# Nanobody design against the LppX_LprAFG lipoprotein

The target is the LppX_LprAFG lipoprotein from the Terrabacteria group.

Target sequence: MRAVACLGAALLMACSGSANVDATKTLRDGGTAMGQLKTVSATLKLTKEVISIQGFTLVNAKTSVRLPDDSDTIYTVKQQDVSIGLEVVITSGHVYLHVPFSTFQEVTGDQATAFPNMAKLFDPTTGLPAVIPLGKDPKYVSTDQVGGTDSYQIATSYTADQVRSLLSELDASGPVAARVWVGTSDHLIRKATLDGPFGDGGTEAAVEVAISNFNGAVSITSPTP

Starting nanobody, numbered sequentially along the chain: EVQLVESGGGVVQPGGSLRLSCAASGFTVSDFLMSWVRQAPGKGPEWVSSIISIGNIRMYADSVKGRFTISRDNSKNTLYLQMNSLRPEDTALYYCAKDNGNDDEFDRSSQGTLVTVSS

Here is the predicted structure of the unmutated complex.
Amino acid sequence: MRAVACLGAALLMACSGSANVDATKTLRDGGTAMGQLKTVSATLKLTKEVISIQGFTLVNAKTSVRLPDDSDTIYTVKQQDVSIGLEVVITSGHVYLHVPFSTFQEVTGDQATAFPNMAKLFDPTTGLPAVIPLGKDPKYVSTDQVGGTDSYQIATSYTADQVRSLLSELDASGPVAARVWVGTSDHLIRKATLDGPFGDGGTEAAVEVAISNFNGAVSITSPTP
Amino acid sequence: EVQLVESGGGVVQPGGSLRLSCAASGFTVSDFLMSWVRQAPGKGPEWVSSIISIGNIRMYADSVKGRFTISRDNSKNTLYLQMNSLRPEDTALYYCAKDNGNDDEFDRSSQGTLVTVSS
């Protein structure tokens, strides 16, 4: 009187492979975990479509952050067909800029605001920790490996204003589709993609964010003597 | 063909002023990071100043801060260096440079303009 019940249980386990991951809770847990970080590193990469940061065509950015306000960011930007590396160090309320063949120079006033402080991207009240949970109609897609860590892939969308609040240079003319990978155990976000009308005339473009070095060692010090 | 032609150098007394010009052809100066570099007799090249197109950011070596001003005129496709309160140690060959990406070396393709500060 047991053989059919055991077989039925096996079929239910096969059907449970469509797992009911609570996507809304997953995004909320991601925001909470990211909001507790003291240090973090990230890389932003752009696709074929052009997004401008401060008049340059941005190719990628690599940043290390020590919250609340310290960052060391290397921008790869394009002028015509030539890529240039720019490094911006922000620490103790001072902004330092390095361009090719120069020494680091402190910049002040309006010049200091020419580049965003990438630490604000991870601010627990205004950055990714606060914005990620606001995703509209979040859906579980799959469980993936990101950097060797099991992560829930959540599909959702954000308004243009929500994305712009993270970085004003991410200026979409309409809603932005997003994928967010939230660690199954630690809830840390290791990857996100944004697909939206970021280009001139509403041309579609994509941004990939890779996040790592959670509470890891960073060295962000004044680069001038 | 990219060309940079410097002018405005000469002989001045200490405390004097000069304005250097760098006329560019083959590219638009406002699209690039542009720099002034100088080379004193018997010395290696020394970065003097840079201008970044975005936000009109201007950077200066410590030795020239408060005395030199970098600027550009986009209608003339020309970079400038206004040099005030000149000192004998400012004596050098001055040339402008267009950045060519992650180049660790200056790509000097111009003759420069000689500045001599002497009493």

All structures and binding effects described here are computed predictions, not measurements.

1. L33->A shortens a binder leucine that rests against target V99 and makes a backbone hydrogen bond to target Q79. Predicted binding is reduced, so the starting design remains the baseline. The alanine variant cannot be placed reliably on the target, which leaves its contacts unknown. The leucine's hydrophobic bulk probably helps seat the binder.

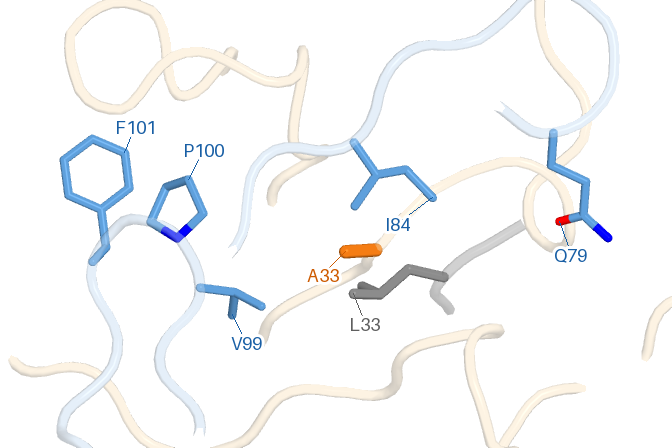
L33->A, with the old side chain in gray, the new one in orange, and target Q79, I84, V99, P100 and F101 in blue. In every panel, a dashed line is a polar contact in that particular model; the text follows the consensus of the predictions, so the two can differ.

2. R58->T replaces a binder arginine that only grazes target Q111. Predicted binding is greatly improved, and this design becomes the baseline. Threonine also just grazes Q111, but contacts shift elsewhere. Binder S53 and G55 gain hydrogen bonds to target Q54, and binder L33 reaches target P100. Binder D31 loses its bonds to target Q79 and Q80, and binder I52 leaves target V99. The benefit seems indirect, perhaps because a beta-branched residue steadies the local strand.

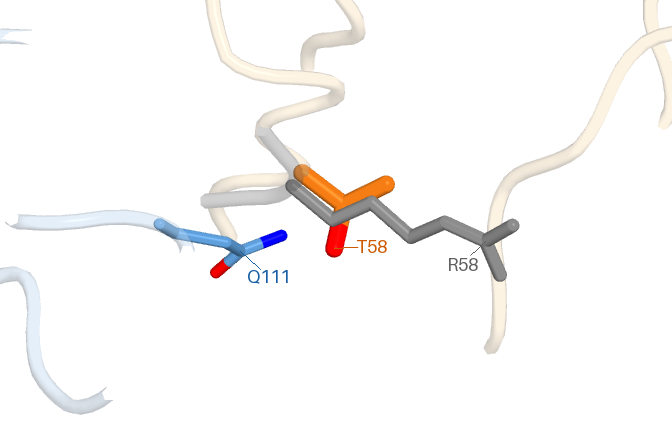
R58->T beside target Q111.

3. L33->V trims the binder leucine, which now touches target I84, V99 and P100 and bonds through its backbone to Q79. The result is a large reduction in predicted binding, and L33 stays. Valine keeps I84 and V99 but loses P100 and the Q79 bond, while binder S53 loses its bond to target Q54. Together with the alanine result, this suggests that the position needs leucine's reach.

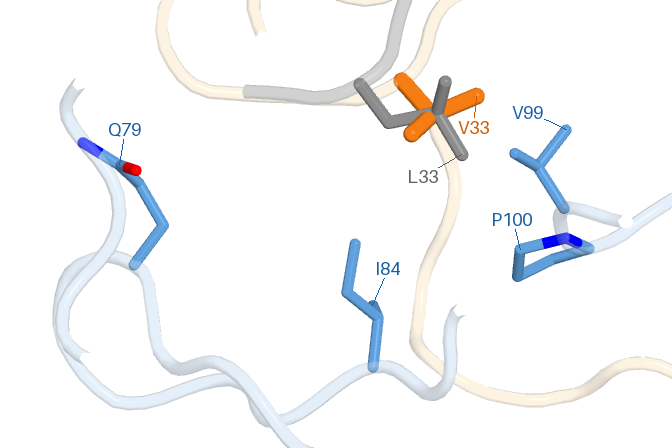
L33->V with target Q79, I84, V99 and P100.

4. I52->V removes one carbon from a binder isoleucine lying against target F56 and L86. Predicted binding is sharply reduced, and the baseline stands. Valine keeps F56 but trades L86 for target V99. Binder S53 and G55 lose their bonds to target Q54, and binder L33 leaves target P100. The smaller side chain may let the loop settle in a less favorable position.

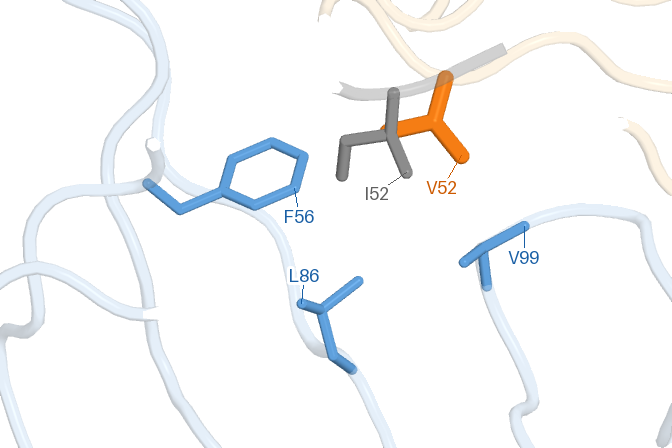
I52->V with target F56, L86 and V99.

5. T58->K puts lysine in place of the binder threonine at the fringe of target Q111. This reduces predicted binding, so T58 is kept. Lysine makes equally little contact, and among other shifts, binder S53 and G55 lose their bonds to target Q54. Both long, positive residues tried here trail threonine, which is consistent with an effect on local backbone shape, although charge could also matter.

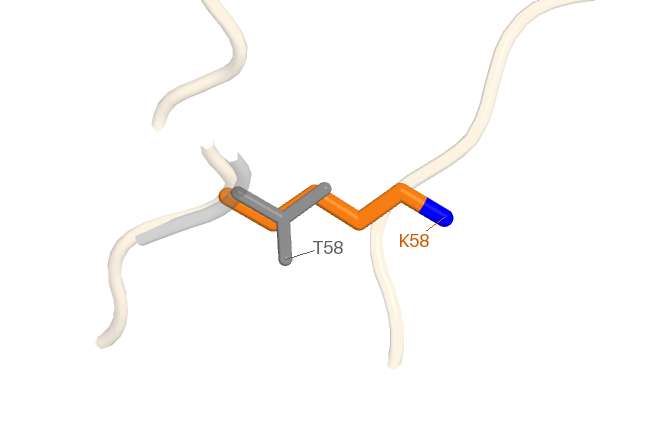
T58->K, with no target residue near enough to be drawn.

6. F32->L exchanges a binder ring that contacts target Q79 and Q80 for a smaller aliphatic group. Predicted binding is improved, and the baseline becomes R58->T + F32->L. Leucine keeps Q79 and releases Q80, while binder G55 gains a backbone hydrogen bond to target Q111. Less bulk beside these glutamines may let the neighboring binder loop sit closer.

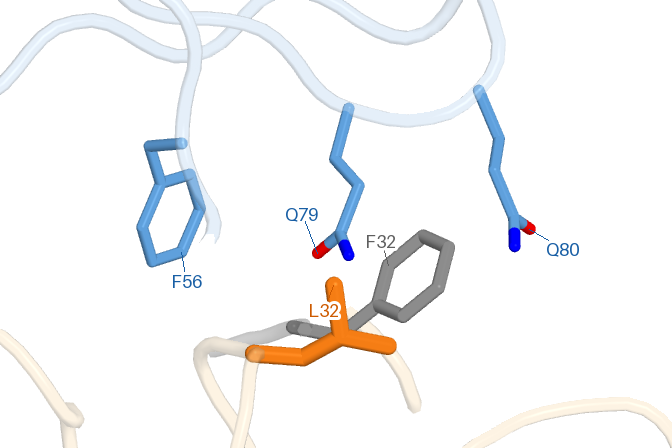
F32->L with target F56, Q79 and Q80.

7. I52->F enlarges the binder side chain that meets target F56 and L86. Predicted binding is greatly reduced, and I52 is retained. The ring keeps F56 but touches target L97 and V99 instead of L86. Binder D31 gains bonds to target Q79 and Q80, while binder S53 loses its bond to target Q54. Since smaller and larger residues both lose L86, the site appears to select for isoleucine's shape.

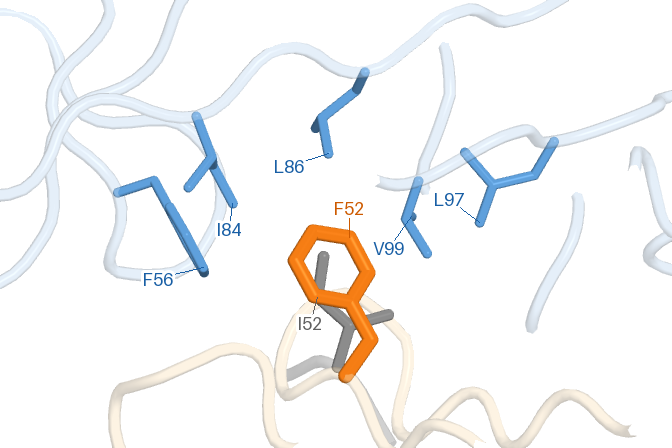
I52->F among target F56, I84, L86, L97 and V99.

8. M59->H replaces a binder methionine lying across target L97, V99 and Q105. A large reduction in predicted binding follows, leaving the baseline as it is. Histidine touches the same residues, so the contacts do not explain the loss. A rigid, polar ring may suit the hydrophobic L97 and V99 less well than a flexible, nonpolar chain.

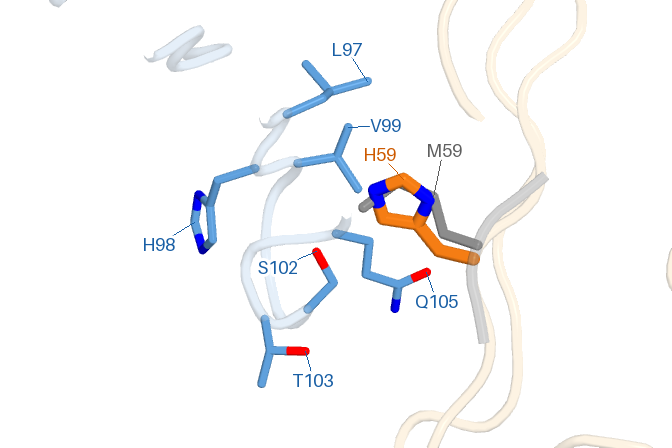
M59->H with target residues including L97, V99 and Q105.

9. D31->E lengthens a binder aspartate that only brushes target Q54, G55, F56 and Q79. Predicted binding is essentially unchanged, and the replacement is not adopted. Glutamate lies against Q79 and adds a backbone hydrogen bond to it. The cost of ordering a longer side chain may offset those gains.

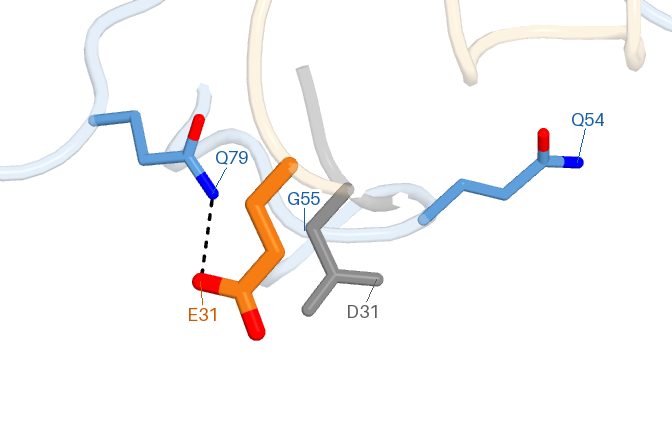
D31->E near target Q54, G55 and Q79.

10. M59->L places leucine where the binder methionine contacts target L97, V99 and Q105. Predicted binding stays about the same, so the baseline keeps M59. Leucine holds the same partners. Binder W47 and K65 gain contacts with Q105, while binder G55 loses its bond to target Q111. Set beside histidine, this suggests that nonpolar character matters here more than exact shape.

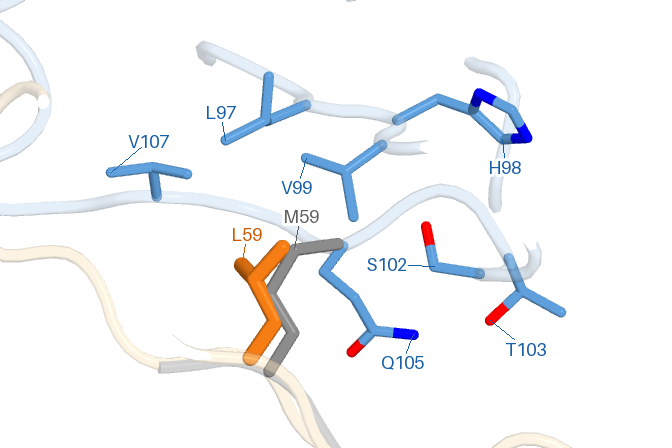
M59->L with target residues including L97, V99, Q105 and V107.

11. D103->E extends a binder aspartate in marginal contact with target H98, P100 and F101. There is no appreciable change in predicted binding, and D103 stays. Glutamate skims only F101. Keeping the charge at a loosely engaged position probably alters little.

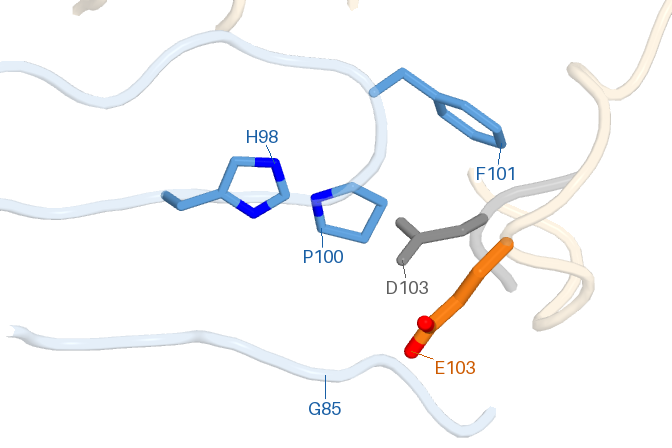
D103->E near target G85, H98, P100 and F101.

12. S53->R replaces the binder serine that hydrogen-bonds to the backbone of target Q54. Predicted binding is reduced, and the serine is kept. Arginine loses that bond and leans on target F56, which binder I52 no longer touches. Binder L32 gains a backbone bond to target Q79, but this apparently cannot make up for the lost serine bond and disturbed packing.

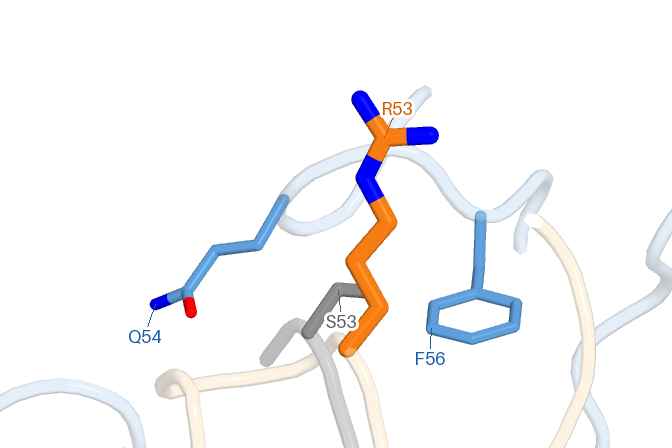
S53->R with target Q54 and F56.

13. E105->L swaps a binder glutamate that scarcely reaches target F101 for a hydrophobic residue. Predicted binding remains about level, and the baseline holds. Leucine settles against F101 while binder F106 loses contact with it, so one hydrophobic contact seems simply to substitute for another.

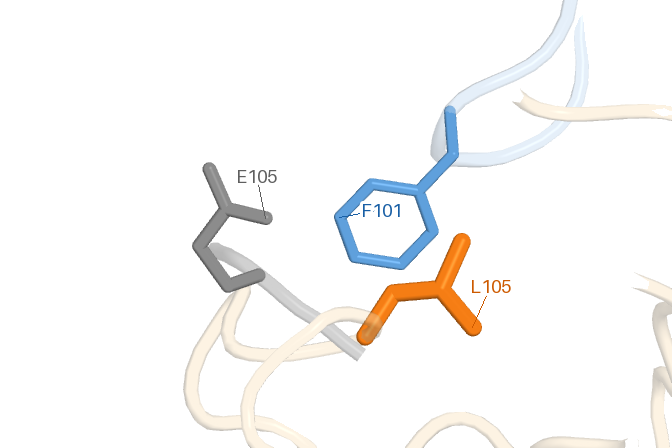
E105->L beside target F101.

14. S35->R puts a long, charged side chain in place of a binder serine with no consistent target contact. Predicted binding is improved, and the replacement joins the baseline. Arginine hydrogen-bonds to the backbone of target P100 and lies against target F101. Binder V37 also reaches F101 and binder T58 gains a backbone bond to target Q105, though binder L33 leaves P100. Arginine probably bridges unused space, offering a donor to the backbone carbonyl and a broad surface to the ring.

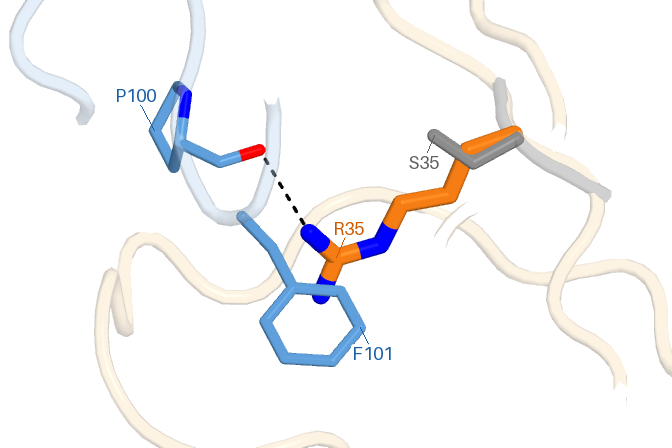
S35->R with target P100 and F101.

The best design overall is R58->T + F32->L + S35->R. Its predicted binding is greatly improved over the start, and its interface is modelled with confidence.

Final sequence: EVQLVESGGGVVQPGGSLRLSCAASGFTVSDLLMRWVRQAPGKGPEWVSSIISIGNITMYADSVKGRFTISRDNSKNTLYLQMNSLRPEDTALYYCAKDNGNDDEFDRSSQGTLVTVSS

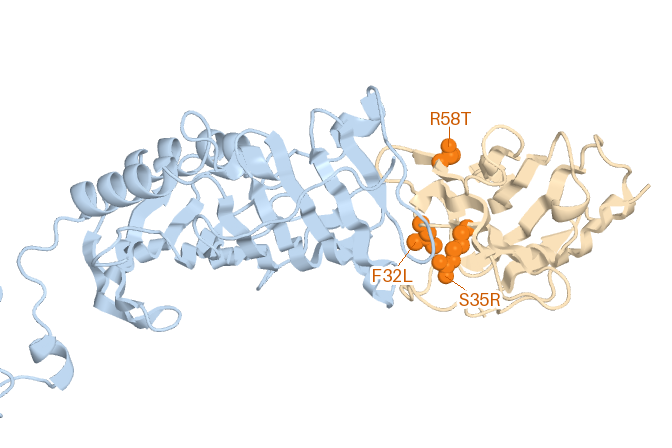
The whole final complex, with the target in pale blue, the binder in pale orange, and the side chains from R58->T + F32->L + S35->R as orange spheres.

The predictions favor a binder that fits closely against this target's hydrophobic residues. Binder position 33 prefers leucine against target I84 and V99, and position 52 prefers isoleucine against target F56 and L86. Position 59 accepts methionine or leucine over target L97 and V99. Binder V37, P45, W47 and F106 surround target F101, and binder I54 and I57 meet target F115, although none of these is tested by replacement.

Around that core, the predictions favor serine at binder position 53 and arginine at 35, each bonding to the target's backbone, along with leucine at 32 and threonine at 58. Every trial that loses the bond from binder S53 to target Q54 has reduced predicted binding, making it a useful feature to watch, though not a proven cause.

The changes to avoid in the binder are shrinking L33, resizing I52, histidine at 59, and long, positive side chains at 53 or 58. The replacements tried at binder positions 31, 103 and 105 make little difference, and an added contact alone does not ensure improved predicted binding.